# Varying a nanobody's interface with a small secreted protein

The target is a secreted protein, and the sequence used here may be just one domain of it. Its binding site combines strands, whose backbone offers hydrogen-bond partners, with a helical surface carrying both hydrophobic and acidic side chains.

Target sequence: MAQPTQQPHIVVHSPALDGSRRVTAGDETLGIASHVDDVAEFLRLADLYVTDVAESDLIEWQGGGPDDWPGLSEHHESHGAHEA

The binder is a nanobody (VHH) of 126 residues, with three recognition loops called CDR1, CDR2 and CDR3.

Starting binder sequence: QVQLVESGGGLVQAGGSLRLSCAASGRISGLNVFGWYRQAPGKQRELVAAILLYGLTNYGDFVKGRFTISRGNAKNTVYLQMNSLSVEDTAVYYCAAAVVTIDQFRSLRPSDMQYWGQGTQVTVSS

A model of the two together, with the target as the first chain:
């Protein structure tokens, strides 16, 4: 029993090592986002209007919320947690 | 993996038209862009046209409205309609595909593409 989907399930996947996140709608990849504004743009391009992308419950955020884009860091310039 | 096969190339007189097709097979659901590039002898490969999965397009400056990229209903085929062809359009035309960011789509260099077809020759005679 297949139903048409007017609102596919939107997922912003866990960040990759460079901090970017894959954005999908159902089985389709919308693109690679570097910030929440890119997510909004991909949704707009797909005619998937979502008011206030960061606050919408229509979007499943995996591995971090809409503010979690690793690569924007106030940390020291050393790698990892090593104290050497 | 993804395989791309071009067709529709050939010999055409200046002022004429051709329609290129690119058939994609394999795991294409992970891709968000398809594009056409061309390479003439002695020149670098250059963007002709690209289309995001949902319809946004990008054209090389030399196209000047003469070419149109589109997707077929089944989403596994991409077309390039080429009108008002001139001798300067003679080249091998390549289909390509990838997953890209919006910033990559704006420039869409050949190095951003992950998959390439074998190419189809377009020859425009005067």
């Amino acid at each position: 029993m297949a139903q048409p989907t007017q609102q596919p399930h939107i997922v912003v996947h866990s960040p990759a090592l460079d901090g970017s996140r894959r954005v999908t709608a159902g089985d389709e990849t919308l693109g690679i986002a570097s910030h929440v504004d890119d997510v909004a743009e991909f949704l707009r391009l797909a005619d998937l209007y979502v008011t206030d992308v960061a606050e919408s419950d229509l979007i499943e955020w995996q591995g971090g919320g809409p503010d979690d884009w690793p690569g924007l860091s106030e940390h020291h310039e050393s790698h990892g947690a090593h104290e050497a | 993996q993804v395989q791309l096969v071009e067709s529709g190339g050939g010999l055409v007189q200046a002022g004429g038209s051709l329609r290129l097709s690119c058939a994609a097979s394999g795991r294409i659901s992970g891709l968000n862009v398809f594009g056409w590039y061309r390479q003439a002898p002695g020149k670098q490969r250059e963007l002709v046209a690209a289309i995001l999965l949902y319809g946004l397009t990008n054209y090389g400056d030399f196209v000047k409205g003469r070419f149109t990229i589109s997707r077929g209903n089944a989403k596994n085929t991409v077309y390039l309609q080429m009108n008002s062809l001139s001798v300067e359009d003679t080249a091998v035309y390549y289909c390509a595909a990838a997953v890209v960011t919006i910033d990559q789509f704006r420039s869409l260099r050949p190095s951003d593409m992950q998959y390439w077809g074998q190419g189809t020759q377009v020859t425009v005679s005067s």

All structures and binding outcomes here are computational estimates, and none has been measured. Residues are numbered sequentially along each chain, with no antibody numbering scheme. Each trial changes the parent, meaning the best design so far, and is compared with it.

## 1. Arginine at position 53

Arginine in place of Leu53, in the binder's CDR2, leaves predicted affinity about the same. Leucine rests against target Glu28, and arginine keeps that contact while adding a salt bridge to it. The cost of stripping water from both charges and restraining a long side chain may cancel the attraction. The parent keeps leucine.

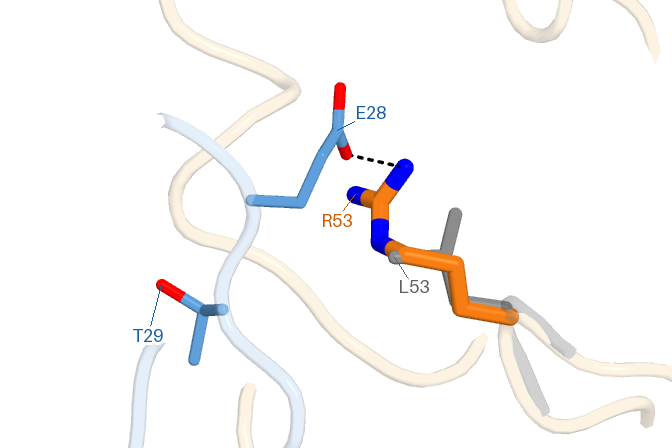
Arginine in place of binder Leu53 near target Glu28 and Thr29, with the old side chain gray, the new one orange and target residues blue. Here and below, any dashes link polar atoms that lie close in one sampled model; the text follows the consensus of the predictions, so the two can differ.

## 2. Asparagine at position 99

In CDR3, asparagine in place of Val99 is predicted to weaken binding. Valine makes a hydrophobic contact with target Ile32, whereas the variant cannot be placed reliably on the target. A polar amide is probably a poor partner for that nonpolar side chain, and valine stays.

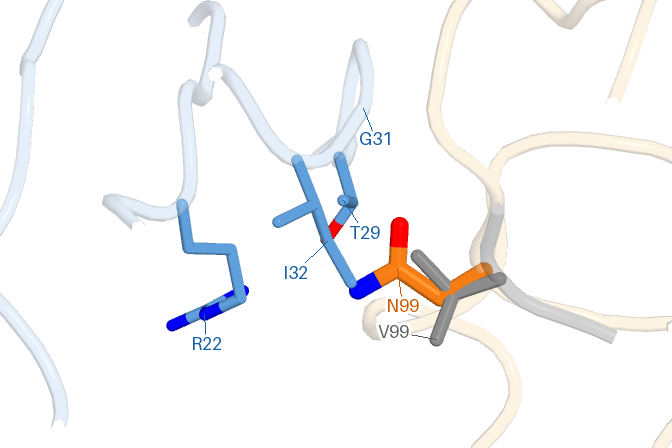
Asparagine in place of binder Val99, with target Arg22, Thr29, Gly31 and Ile32.

## 3. Isoleucine at position 32

With isoleucine in place of Asn32 in the binder's CDR1, predicted affinity falls. Asparagine hydrogen-bonds to the backbone of target Leu30 and lies against both that residue and target Gly31. The variant's position is uncertain, but an isoleucine side chain cannot form this bond, which may explain the loss. The change is dropped.

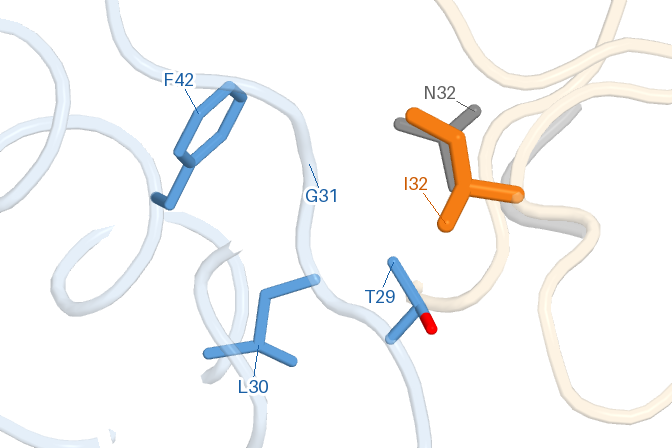
Isoleucine in place of binder Asn32, with target Thr29, Leu30, Gly31 and Phe42.

## 4. Threonine at position 54

Threonine in place of Tyr54, in CDR2, is predicted to diminish binding. Tyrosine does two jobs, forming a hydrogen bond with target Glu28 and nestling against target Leu30 and Ala46. No dependable arrangement emerges for the variant. Threonine also has a hydroxyl, but probably lacks the reach and broad surface to serve both roles, so tyrosine remains.

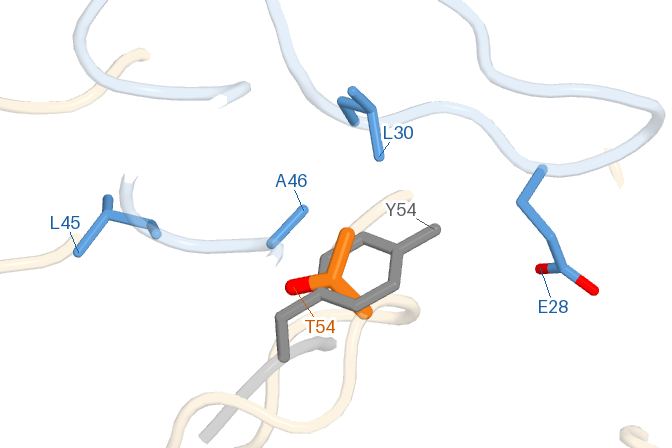
Threonine in place of binder Tyr54, with target Glu28, Leu30, Leu45 and Ala46.

## 5. Glutamate at position 102

For glutamate in place of Ile102, in CDR3, the predicted effect is negative. Isoleucine sits against Glu41 and Phe42 on the target's helix, while the variant's contacts are unresolved. Glutamate would exchange a hydrophobic surface for a negative charge beside an acidic residue, making repulsion and lost packing plausible causes. Isoleucine is retained.

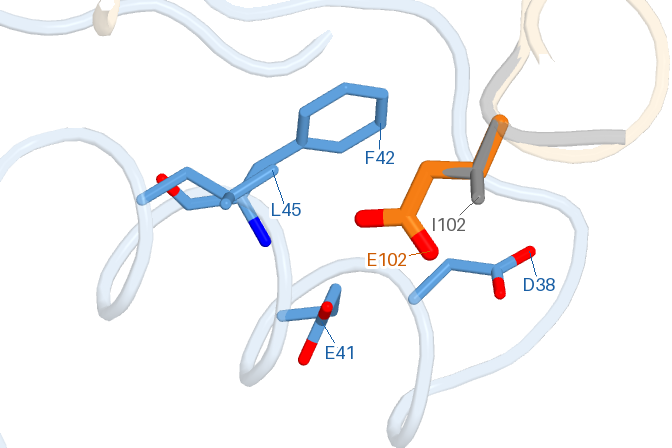
Glutamate in place of binder Ile102, with the variant laid onto the parent's pose beside target Asp38, Glu41, Phe42 and Leu45.

## 6. Phenylalanine at position 29 and proline at position 31

Phenylalanine in place of Ser29 and proline in place of Leu31, both in CDR1, together have a roughly neutral predicted effect. Serine's hydrogen bonds with target Thr29, including one between the backbones, give way to phenylalanine's packing against target Thr24 and Asp27. Leucine only grazes target Thr29, and proline makes no consistent contact. Meanwhile, binder Asn32 gains a contact with target Thr29. These gains and losses may balance, and neither change is kept.

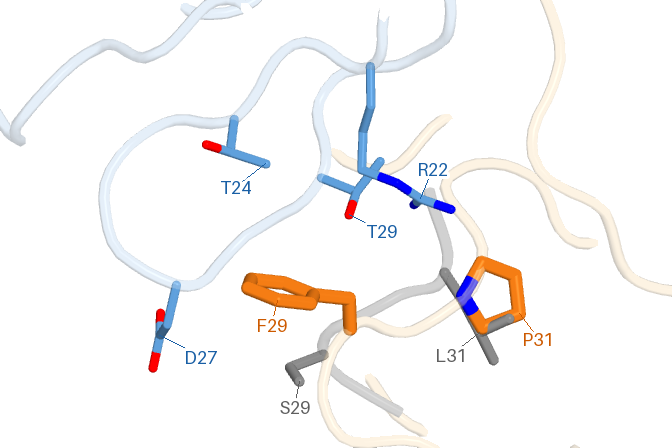
Phenylalanine and proline in place of binder Ser29 and Leu31, with target Arg22, Thr24, Asp27 and Thr29.

## 7. Histidine at position 32

A binder with histidine in place of Asn32 is predicted to bind more weakly. Asparagine's bond to the backbone of target Leu30 is again at stake, and the variant has no well-defined placement. Histidine can form hydrogen bonds, but its ring is larger and presents them differently. Taken with the isoleucine result, this suggests that size and geometry matter as well as polarity. Asparagine stays.

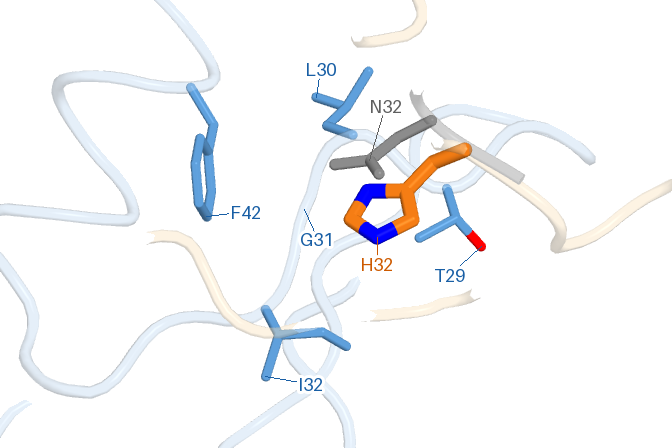
Histidine in place of binder Asn32, with target Thr29, Leu30, Gly31, Ile32 and Phe42.

## 8. Aspartate at position 52

Aspartate in place of Leu52, in CDR2, is predicted to weaken binding. Leucine only brushes target Leu45, yet the variant's fit to the target becomes uncertain. So light a contact hardly explains the result; a charge may be unwelcome beside this hydrophobic residue, or leucine may support the loop's shape. The parent stands.

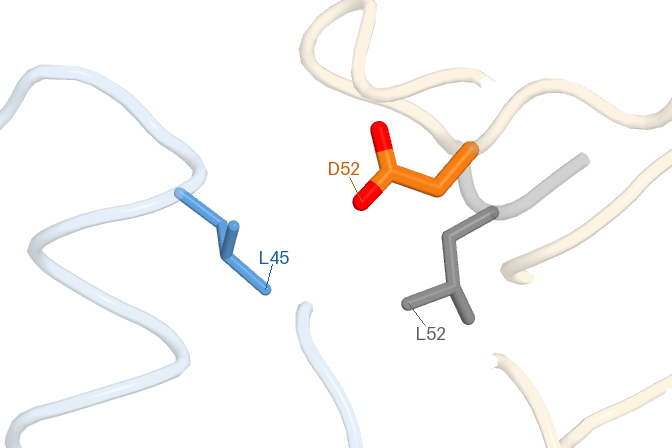
Aspartate in place of binder Leu52, with target Leu45.

## 9. Threonine at position 53 and alanine at position 56

With threonine in place of Leu53 and alanine in place of Leu56, both in CDR2, predicted affinity rises sharply. Threonine preserves the contact with target Glu28 and adds a hydrogen bond to the backbone of target Thr29. Alanine, though smaller than leucine, still meets target Leu45. Binder Asn32 also picks up a contact with target Thr29.

A short polar side chain may suit the target's strand, and reduced bulk may let the loop settle more comfortably. Because the changes come together, neither can take the credit alone. Both pass into the new parent.

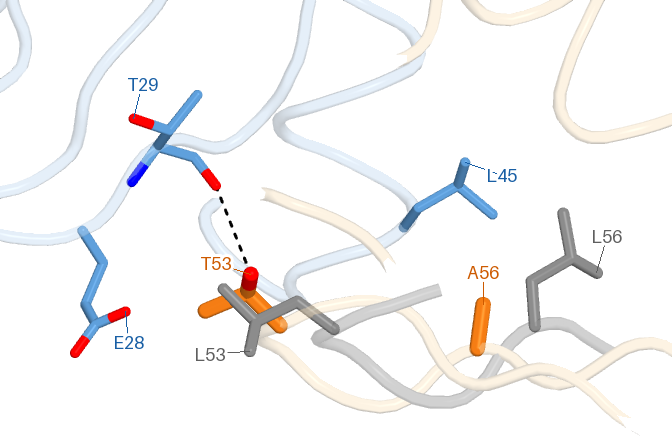
Threonine and alanine in place of binder Leu53 and Leu56, with target Glu28, Thr29 and Leu45.

## 10. Isoleucine at position 31 and tyrosine at position 100

Isoleucine in place of Leu31 in CDR1, combined with tyrosine in place of Val100 in CDR3, is predicted to diminish binding greatly. In the parent, leucine has only a glancing contact with target Thr29, while valine's backbone hydrogen-bonds to that of target Ile32. The variant yields no trustworthy model of the complex.

Tyrosine has the same backbone groups, but its large ring could push them out of alignment. The CDR1 change may also contribute, and this trial cannot separate the two. Both are set aside.

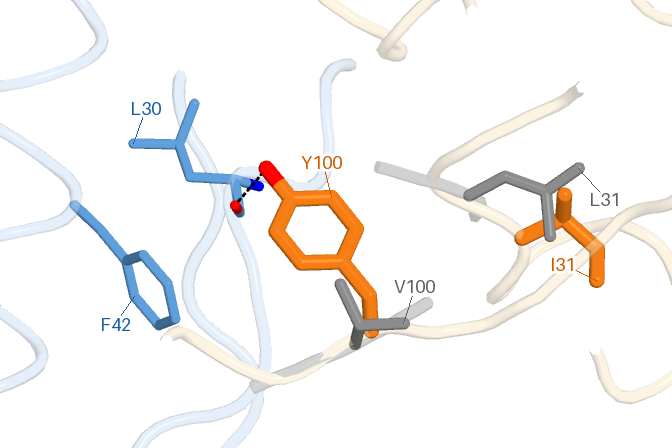
Tyrosine and isoleucine in place of binder Val100 and Leu31, with target Leu30 and Phe42.

## 11. Asparagine at position 53

Asparagine in place of Thr53, in CDR2, is predicted to strengthen binding. Both residues lie against target Glu28 and hydrogen-bond to the backbone of target Thr29, so the contacts alone do not explain the gain. The amide's slightly longer reach may allow a more favorable geometry. Asparagine is carried forward alongside Ala56.

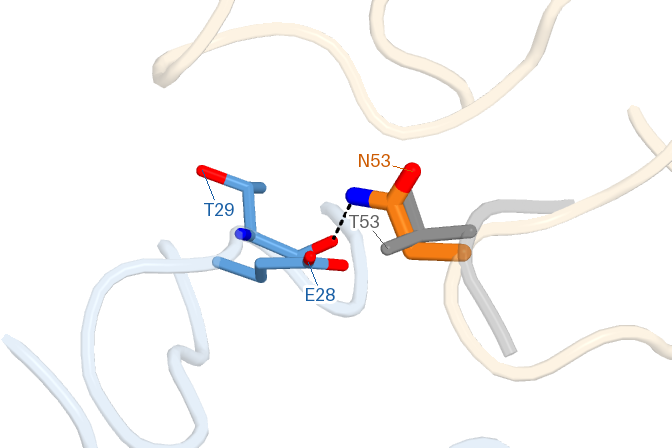
Asparagine in place of binder Thr53, with target Glu28 and Thr29.

## 12. Tryptophan at position 105

With tryptophan in place of Phe105 in CDR3, the nanobody is predicted to bind more tightly. Phenylalanine has no persistent contact with the target, whereas the larger tryptophan just reaches target Leu45. Elsewhere, binder Asn53 gains a hydrogen bond to target Glu28. The benefit may therefore be partly indirect, arising from a small adjustment of the loops. Trp105 joins the parent.

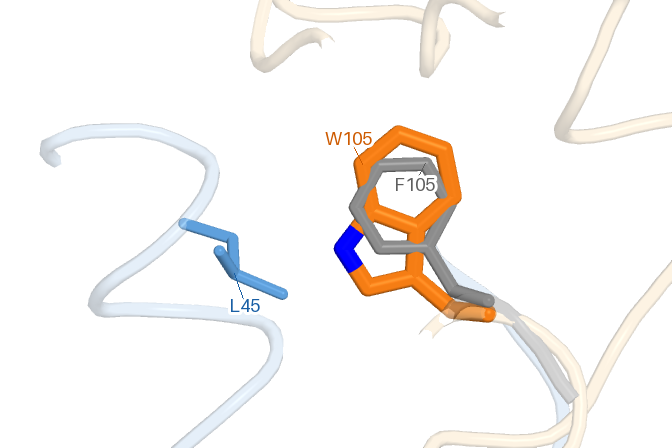
Tryptophan in place of binder Phe105, with target Leu45.

## 13. Aspartate at position 30

Aspartate in place of Gly30, in CDR1, makes little difference to predicted affinity. Glycine lightly touches target Thr29, while the variant forms a backbone hydrogen bond with target Arg22. A bond at the rim of an interface competes with water and may bring little net benefit. The parent keeps glycine.

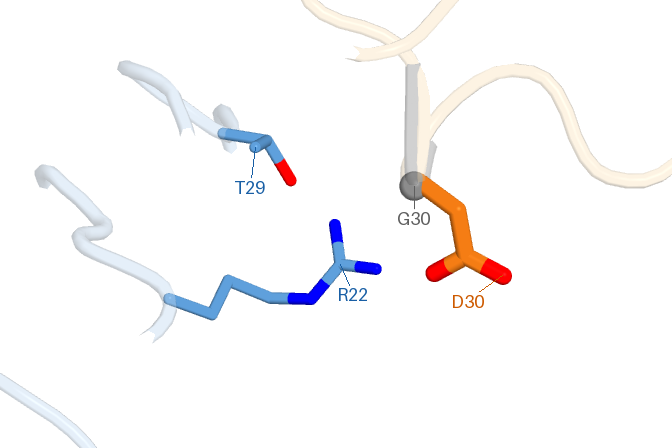
Aspartate in place of binder Gly30, with target Arg22 and Thr29.

## 14. Glutamine at position 30

With glutamine in place of Gly30, predicted affinity holds roughly steady. Like glycine, glutamine only skims target Thr29. Since both an acid and a longer amide are tolerated, this position probably has spare room and contributes little to the interface. The change is not adopted.

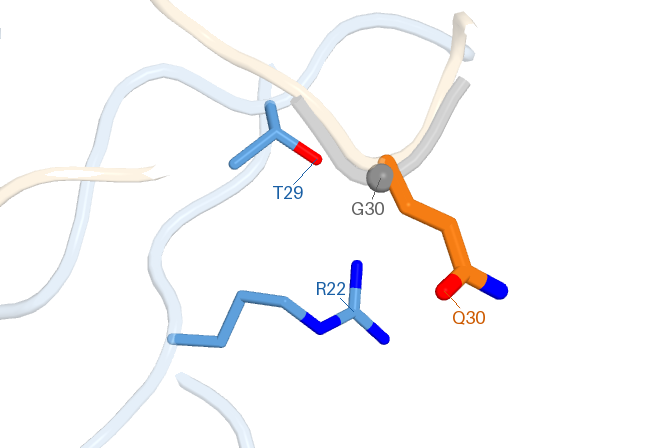
Glutamine in place of binder Gly30, with target Arg22 and Thr29.

## 15. Glutamate at position 102 in the current parent

Glutamate in place of Ile102, now in a parent carrying Asn53, Ala56 and Trp105, has a strongly negative predicted effect. Here isoleucine lies against target Asp38 as well as Glu41 and Phe42, and the variant again cannot be positioned with confidence. A carboxylate would face acidic neighbors and an aromatic ring, a likely mismatch that the changes elsewhere do not offset. Isoleucine stays.

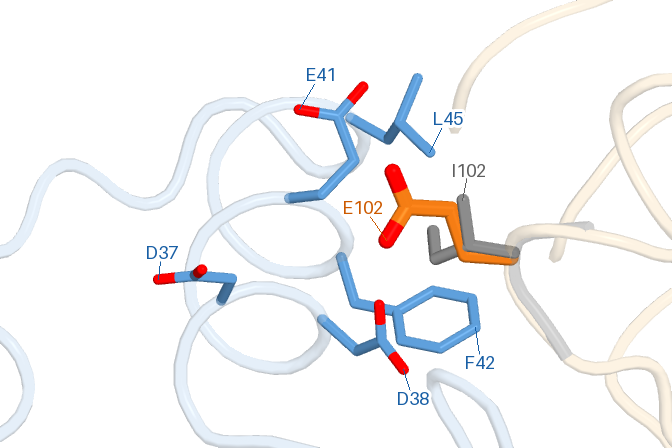
Glutamate in place of binder Ile102, with the variant laid onto the parent's pose beside target Asp37, Asp38, Glu41, Phe42 and Leu45.

## 16. Valine at position 101

With valine in place of Thr101 in CDR3, predicted affinity falls steeply. Threonine rests on target Ile32, but the variant is modelled in a different pose, where valine makes only faint contact with target Tyr49 and Thr51.

The two side chains are nearly the same shape, with a methyl replacing a hydroxyl. That hydroxyl may help organize CDR3, although the contacts with the target do not establish this. Threonine is kept.

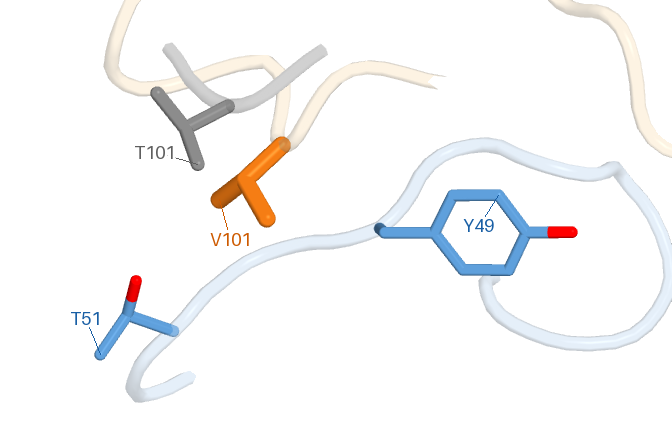
Valine in place of binder Thr101, with the parent laid onto the new pose near target Tyr49 and Thr51.

## The resulting design

The best design overall has asparagine in place of Leu53, alanine in place of Leu56 and tryptophan in place of Phe105. It is predicted to bind far more tightly than the starting design, and its interface is modelled with confidence.

Final binder sequence: QVQLVESGGGLVQAGGSLRLSCAASGRISGLNVFGWYRQAPGKQRELVAAILNYGATNYGDFVKGRFTISRGNAKNTVYLQMNSLSVEDTAVYYCAAAVVTIDQWRSLRPSDMQYWGQGTQVTVSS

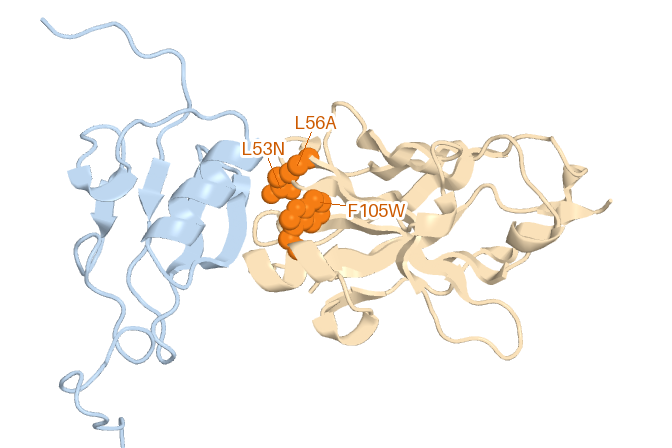
The whole final complex, with the target pale blue, the binder pale orange and the changed side chains Asn53, Ala56 and Trp105 as orange spheres.

## What this target wants from a binder

Along the target's strands, the predictions favor compact polar side chains that bond to the backbone. Binder Asn32 serves target Leu30 in this way, and binder Asn53 serves target Thr29 while also bonding to target Glu28. Binder Val100 pairs backbone to backbone with target Ile32, flanked by contacts from binder Val99 and Thr101. A large aromatic residue appears to suit position 54, where tyrosine in the final model bonds to the backbone of target Ala25 and spans target Glu28, Leu30 and Ala46.

Against the helix, the predictions favor hydrophobic side chains. Binder Ile102 covers target Asp38, Glu41 and Phe42, while binder Leu52, the small Ala56 and, marginally, Trp105 meet target Leu45. The final model also has salt bridges from binder Lys75, in the framework, to target Glu28 and from binder Arg106 to target Glu41, though neither binder position is varied here.

The predictions argue against acidic residues at binder positions 52 and 102, isoleucine or histidine at 32, threonine at 54, asparagine at 99, valine at 101, and the combination of Ile31 with Tyr100. Binder position 30 tolerates both replacements tried, but neither the hydrogen bond from Asp30 nor the salt bridge from Arg53 is enough to raise predicted affinity.